Mutating a minibinder against ribosomal protein L18

Target, 50S ribosomal protein L18 from the Microgenomates group: MERLRLVARKSNKYIYAQLVDLTGKTLSGVKARDGESAGTAIAKKAREANIKQVAFDRGSYKYHGQIKKLAEAARKGGLDF

Starting binder, 87 residues: WERDARALIRRLKNLPGLSPEVREKIDFAIELFRKAISDPSRSEQYMLALRVLMADIIDQMAEEATSPEQTRAVAEARAGLKAVNSQ

Co-folded model of the target and the binder:
């Protein structure tokens, strides 16, 4: 049972959230200045597509700071992971 | 869902004036739709991916719309997606 992946990444200035398919190809994405904004925005895109369950993919980033804020905002926005 | 998704994809494919980026995403949506139909064991997963992609396509069309005709096309596409998502 495979879910779409919510991929969280960051750069020097921006936080990125993407919904990614089974093969790793990006379906939808957002760029924001902080994790909370990115998480809220990507959850809205998921709701518009009636998607609730995802697998969170933090990559090599630790679960703290902006990555944690992204995840918590996405959960508050209705995503289940 | 199949009938509504097929209708929406055909509508999007036939629209004039879409950017190359949007057309590339529409080609991807066609591929996901074909996979959803041809692989019953993964059909639900491909359908979920297709719904996300179609929403993204329509959002980008809305961002790029510059004419009343394009704005109307966005509104019609959103209605089509709502029909797909209600199933």
């Amino acid at each position: 049972m495979e879910r779409l992946r919510l991929v969280a990444r960051k750069s020097n200035k921006y936080i990125y959230a993407q919904l990614v398919d089974l093969t790793g190809k990006t379906l939808s994405g957002v760029k924001a200045r902080d994790g909370e904004s990115a998480g809220t925005a990507i959850a809205k895109k998921a709701r518009e597509a009636n998607i609730k369950q995802v697998a969170f993919d933090r990559g090599s980033y630790k679960y703290h700071g902006q990555i944690k804020k992204l995840a918590e905002a996405a959960r508050k926005g209705g995503l289940d992971f | 869902w199949e009938r509504d998704a097929r209708a929406l994809i055909r509508r999007l494919k036939n629209l004039p004036g879409l950017s190359p980026e949007v057309r590339e995403k529409i080609d991807f949506a066609i591929e996901l739709f074909r996979k959803a139909i041809s692989d019953p064991s993964r059909s639900e997963q491909y359908m979920l991916a297709l719904r996300v992609l179609m929403a993204d396509i329509i959002d980008q069309m809305a961002e790029e719309a510059t004419s009343p005709e394009q704005t109307r096309a966005v509104a019609e596409a959103r209605a089509g997606l709502k029909a797909v998502n209600s199933q």

The site on the target combined strand residues Leu19, Leu27 and Ser28, helix residues Lys45, Glu48 and Ala49, and loops including Met1 to Leu4, Asp21 to Lys25, Asn50 and Ile51. The binder faced it mainly with helix 3, flanked by helices 2 and 4. All structures and binding effects here were model predictions, and experiments might show otherwise. Each variant was built on and compared with the reference, the best design up to that point.

F28Y, in helix 2, appeared to boost predicted binding. The binder's Phe28 had rested against target Lys25 and Leu27. Tyrosine kept the Lys25 contact and exchanged Leu27 for hydrogen bonds to target Asp21 and Thr23, so its hydroxyl probably suited this polar loop. The variant became the reference.

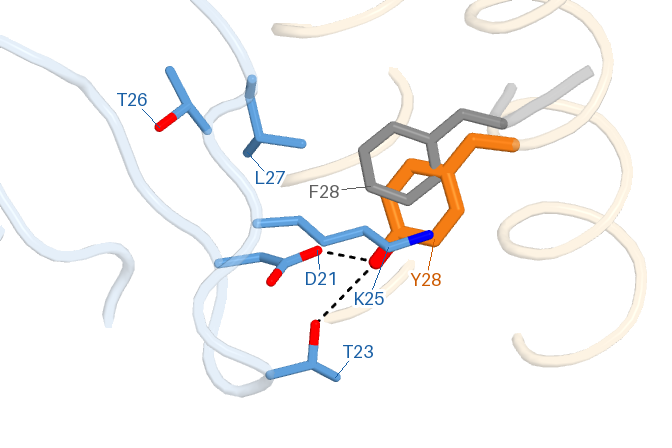
F28Y near target Asp21, Thr23, Lys25 and Leu27, with the old side chain gray, the new one orange and target residues blue. Each close-up shows one of several predicted models, with close polar atoms joined by dashes; some don't hold up in repeat predictions, and the text doesn't count them.

Variant L32M, also in helix 2, was predicted to be strongly affinity-lowering. The binder's Leu32 had only grazed target Asp21 and Leu27, and methionine held no lasting contact. Leucine's shape may have mattered, though such faint contacts explained little. The reference stayed.

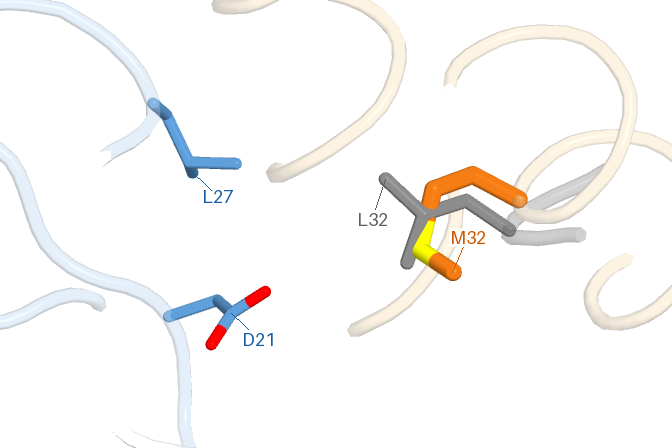
L32M beside target Asp21 and Leu27.

Once E44V and L53V were introduced in helix 3, the modelled interaction weakened sharply. Binder position 44 lost its contact with target Met1. Val53 sat more firmly on target Leu27 than leucine had, but binder Asp56 lost its hydrogen bond and packing with target Ser28. The helix may have settled differently. Both mutations were dropped, their effects unseparated.

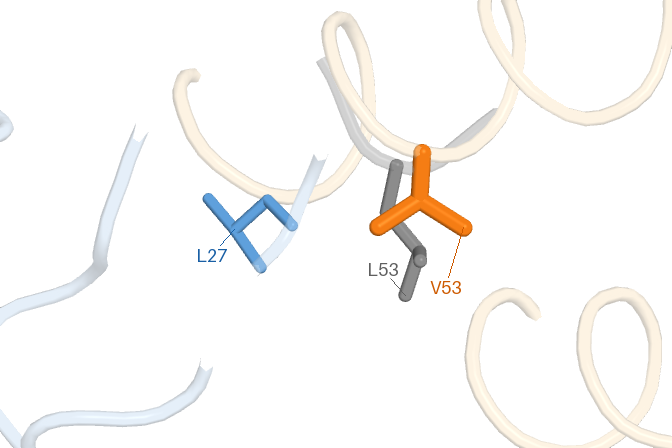
L53V beside target Leu27.

Y28A with L32F appeared to compromise predicted binding severely, and was discarded. No reliable pose emerged. Alanine removed the binder's ring and hydroxyl from target Asp21, Thr23 and Lys25, while phenylalanine added bulk near target Asp21 and Leu27. Either could have been responsible.

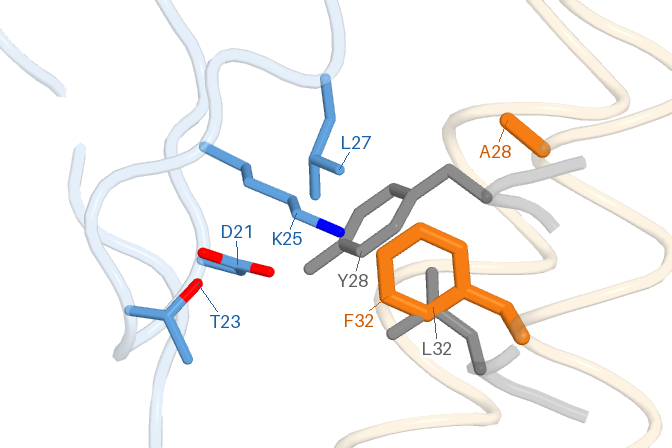
Y28A and L32F with target Asp21, Thr23, Lys25 and Leu27.

Variant A49I came out as strongly affinity-lowering in the prediction and was set aside. The binder's Ala49, in helix 3, had lain against target Leu27, and with isoleucine the binder could not be placed with confidence. There was probably room for a methyl group but not for a branched side chain.

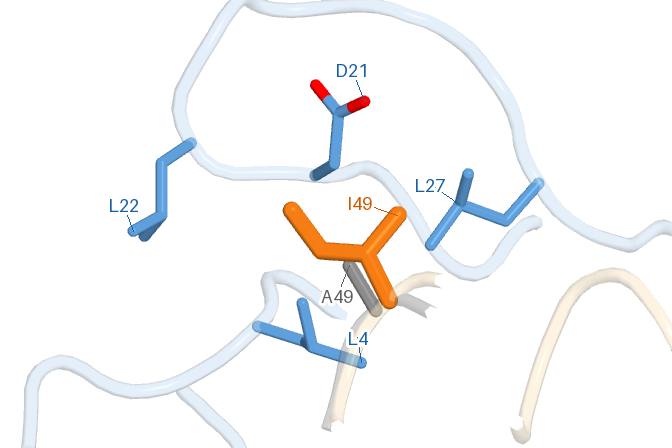
A49I among target Leu4, Asp21, Leu22 and Leu27.

With Y28F and L53F introduced, the computed interaction became much weaker, and the pair was not kept. The binding arrangement was uncertain. Y28F removed the hydroxyl that could bond to target Asp21 and Thr23, but it only restored the starting residue. That cast suspicion on the large ring at binder position 53, where leucine had just brushed target Leu27.

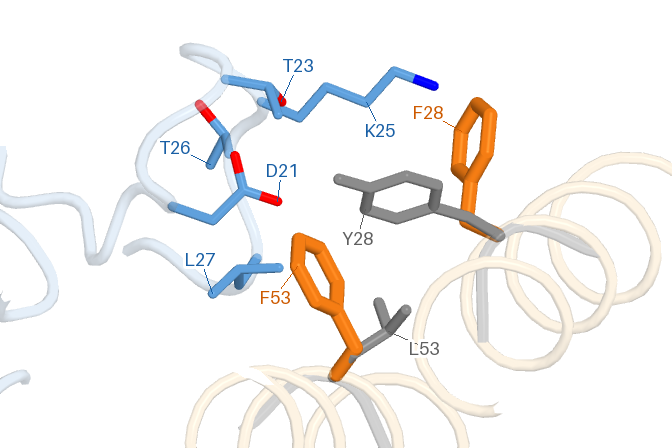
Y28F and L53F, laid onto the earlier design's pose, with target Asp21, Thr23, Lys25 and Leu27.

K35R in helix 2 and R42N in the following loop together appeared to improve predicted binding. Neither original residue had held a steady contact. Now binder Arg35 lightly touched target Thr23, and binder Asn42 and Tyr46 both leaned on target Leu22. Meanwhile binder Arg51 lost its hydrogen bonds to the backbone of target Ala49 and Asn50, and binder Val52 left target Ala49. Better coverage of the exposed Leu22 may have outweighed those losses. Both mutations entered the reference.

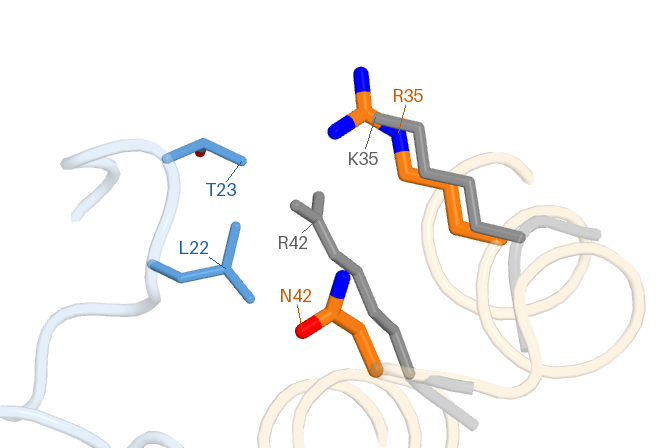
R42N and K35R beside target Leu22 and Thr23.

Variant Y28E with Q45A was predicted to lower affinity greatly and was abandoned. It gave no dependable pose. Glutamate replaced the binder's hydrogen-bonding ring with a negative charge near target Asp21, a likely repulsion. Alanine removed most of binder Gln45, which had reached from helix 3 to target Glu2, Arg3 and Leu22. The damage could not be assigned to either alone.

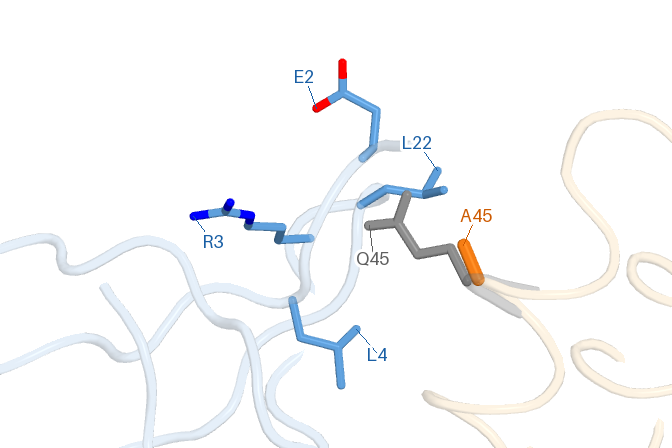
Q45A, laid onto the earlier design's pose, with target Glu2, Arg3, Leu4 and Leu22.

Once I30V in helix 2 and Q87S at the C-terminus were introduced, the predicted interaction strengthened. Neither position engaged the target before or after, although binder Tyr28 now also packed against target Asp21. Any benefit was presumably indirect. The pair was carried forward.

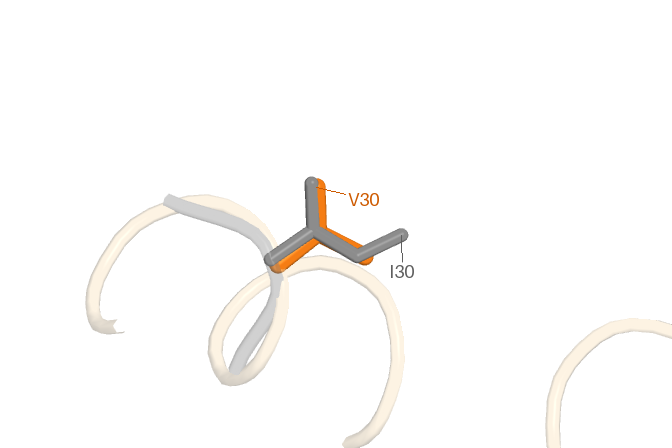
I30V, with no target residue close enough to be drawn.

L48K with A49L, in helix 3, appeared to cost a great deal of predicted binding, and the reference stayed. The model found no convincing pose. Lysine put a charge where binder Leu48 had met the hydrophobic target Ile51. Leucine enlarged binder position 49 against target Leu27, consistent with the crowding suspected for isoleucine, though not a separate test of it.

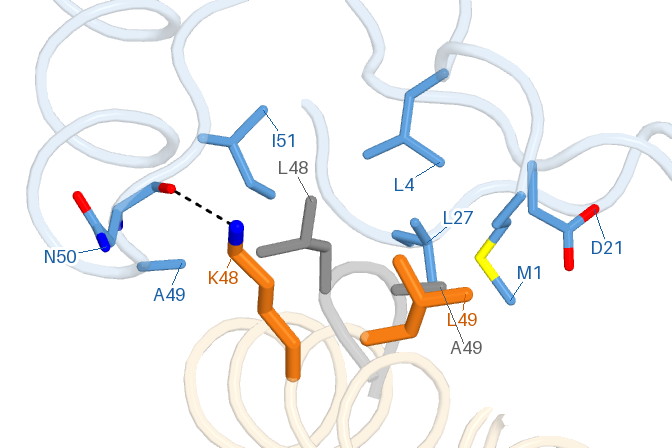
A49L and L48K with target residues including Leu4, Leu27 and Ile51.

Variant K13Q, in helix 1, was computed to be affinity-enhancing. Neither lysine nor glutamine made a stable contact with the target. Elsewhere, binder Gln45 gained packing on target Leu22 and lost a hydrogen bond to the backbone of target Glu2. The mutation removed a positive charge, but the contacts offered no clear reason for the gain. It joined the reference.

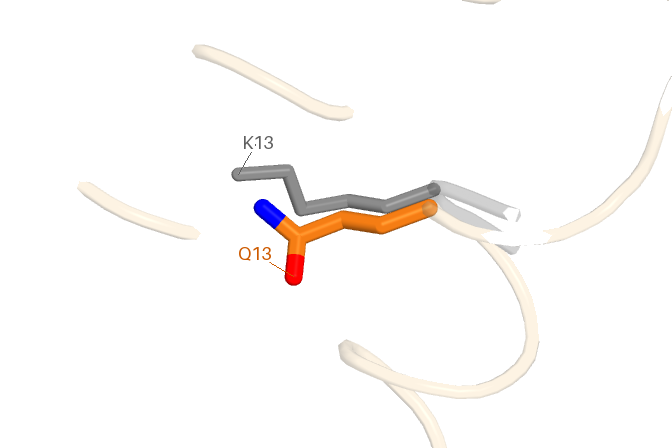
K13Q, with no target residue near enough to be drawn.

After R51F and V52Y were introduced in helix 3, the modelled interaction weakened greatly, and both were dropped. Binder Arg51 had lain against target Ala49, and binder Val52 against target Leu19 and Leu27. The variant had no trustworthy pose, perhaps because two rigid rings could not fit where a flexible chain and a compact hydrophobe had been.

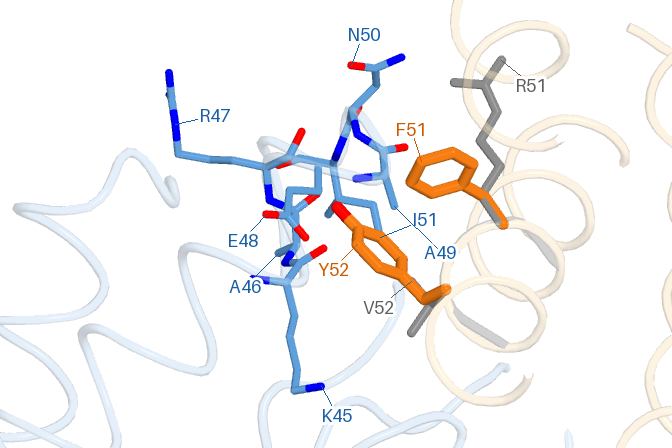
V52Y and R51F, laid onto the earlier design's pose, with target Lys45 through Ile51.

E44R appeared to reduce predicted binding and was not retained. The charge reversal ended the binder's faint contact with target Met1. Binder Leu48 gained target Leu4, and binder Arg51 traded packing on target Ala49 for backbone hydrogen bonds to that residue and Asn50. Binder Tyr28 lost its packing on target Asp21, so the new contacts may have come at a price across the interface.

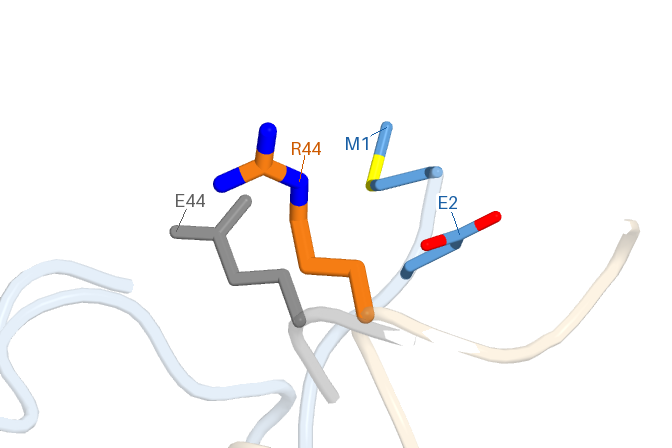
E44R beside target Met1 and Glu2.

Variant F33Y with A79R, in helices 2 and 4, was predicted to be strongly affinity-lowering and was discarded. Neither position bore on the target in either form. Binder Arg51 made the same trade as before and binder Val52 reached target Ala49, while binder Tyr28 again stopped packing on target Asp21. The more polar side chains may have disturbed the binder's own helix packing.

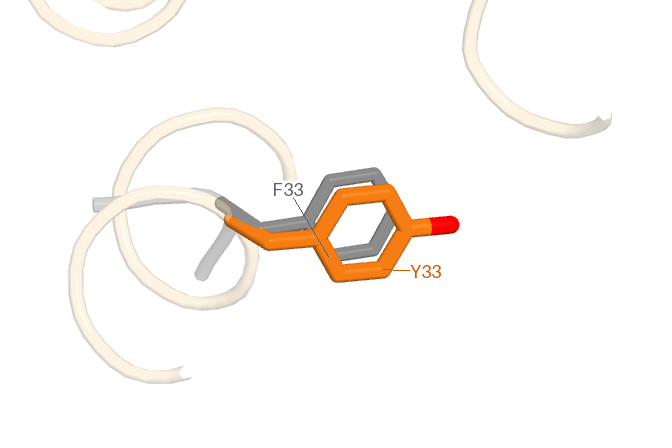
F33Y, with no target residue within drawing range.

Once M47R was introduced in helix 3, the predicted interaction fell off steeply, leaving the reference unchanged. Neither side chain settled on the target. Binder Arg51 switched from packing to a backbone hydrogen bond at target Ala49, and binder Val52 gained target Ile51, but binder Asn85 lost its backbone hydrogen bond to target Asn50. A charge here may have unsettled the neighboring helix 4.

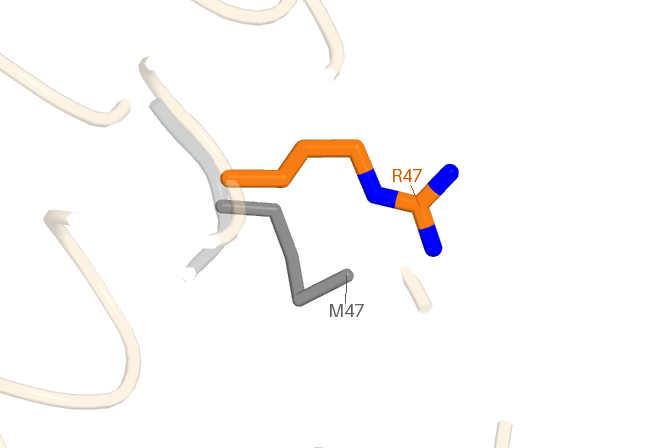
M47R, with no target residue close enough to be drawn.

L53I appeared to compromise predicted binding and was dropped. Like leucine, isoleucine only skimmed target Leu27, and binder Gln45 regained its hydrogen bond to the backbone of target Glu2. The contacts did not explain the loss. Every replacement tried at position 53 had accompanied a decline, suggesting that leucine's particular shape suited the helix.

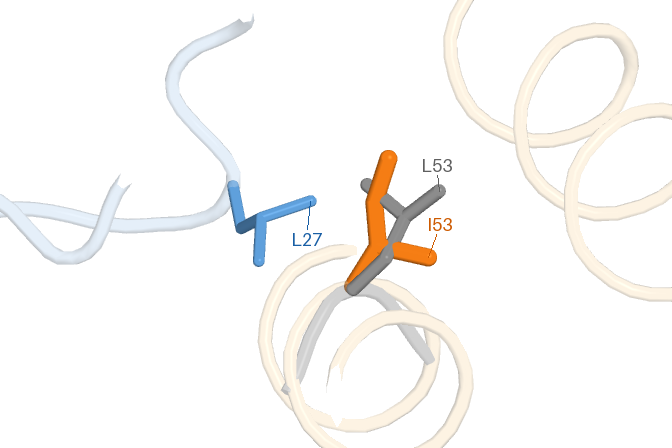
L53I beside target Leu27.

Variant W1F with L81M, at the N-terminus and in helix 4, was computed to lower affinity sharply and was not kept. Binder position 1 stayed clear of the target, while Met81 newly brushed target Glu48 and Ala49. Binder Leu48 and Val52 gained target Leu4, and Val52 also gained target Ile51. However, binder Tyr28 and Asn42 lost their packing on target Asp21 and Leu22, respectively, suggesting a shift away from that loop.

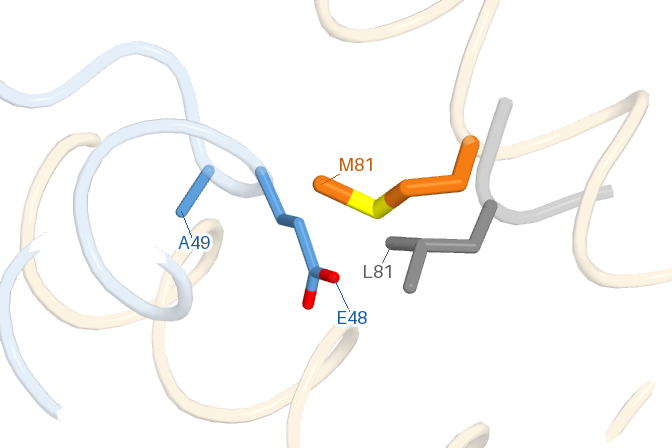
L81M beside target Glu48 and Ala49.

With L81M introduced alone, the modelled interaction also weakened sharply, so this mutation was enough for a large loss without W1F. Met81 had no persistent target contact here. Binder Val52 gained target Ala49 and Ile51, but binder Tyr28 lost its packing on target Asp21, and binder Asp59 came near the like-charged target Glu48. Leu81 may have helped hold the binder's helices in position, and it was retained.

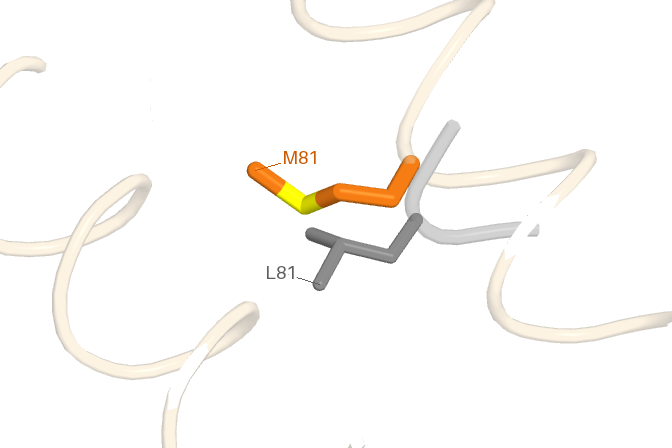
L81M alone, with no target residue near enough to be drawn.

The best design overall carried K13Q, F28Y, I30V, K35R, R42N and Q87S. It was predicted to bind far better than the start, with a confidently modelled interface.

Final binder: WERDARALIRRLQNLPGLSPEVREKIDYAVELFRRAISDPSNSEQYMLALRVLMADIIDQMAEEATSPEQTRAVAEARAGLKAVNSS

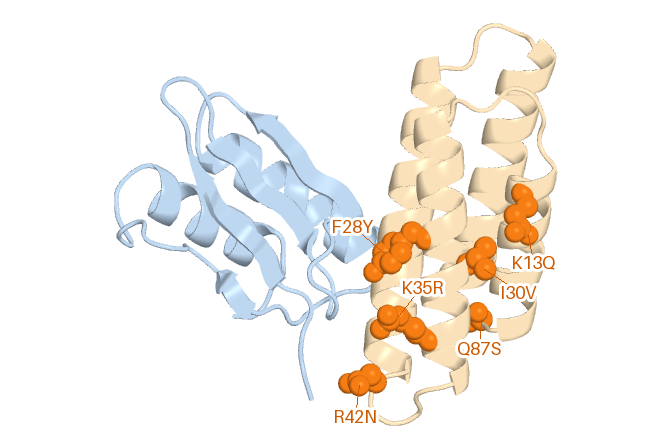
The final complex, with the target pale blue, the binder pale orange and side chains that differ from the start as orange spheres.

For this target, the predictions favored a close-fitting hydrophobic center on the binder's helix 3: Leu48 against target Ile51, a small Ala49 against target Leu27, and a compact Val52 over target Leu19 and Leu27. Beside it they favored tyrosine at binder position 28, able both to pack and to hydrogen-bond with the target's Asp21 to Lys25 loop, and coverage of target Leu22 by binder Asn42, Gln45 and Tyr46.

Polar contacts completed the favored interface, though none was tested by a single mutation. Binder Asp56 hydrogen-bonded to target Ser28, binder Asp59 formed a salt bridge with target Lys45, and binder Asn85 made hydrogen bonds involving the backbone at target Glu48 and Asn50. Binder Arg51 lay against target Ala49, and its backbone hydrogen bonds were dispensable.

The predictions argued against a larger side chain at binder position 49 and against arginine at 44 or 47. On the weaker evidence of paired mutations, they also disfavored rings at 51 to 53, a charge at 48, and alanine or glutamate at 28. They favored keeping the leucines at 32, 53 and 81, which mattered despite little or no contact with the target.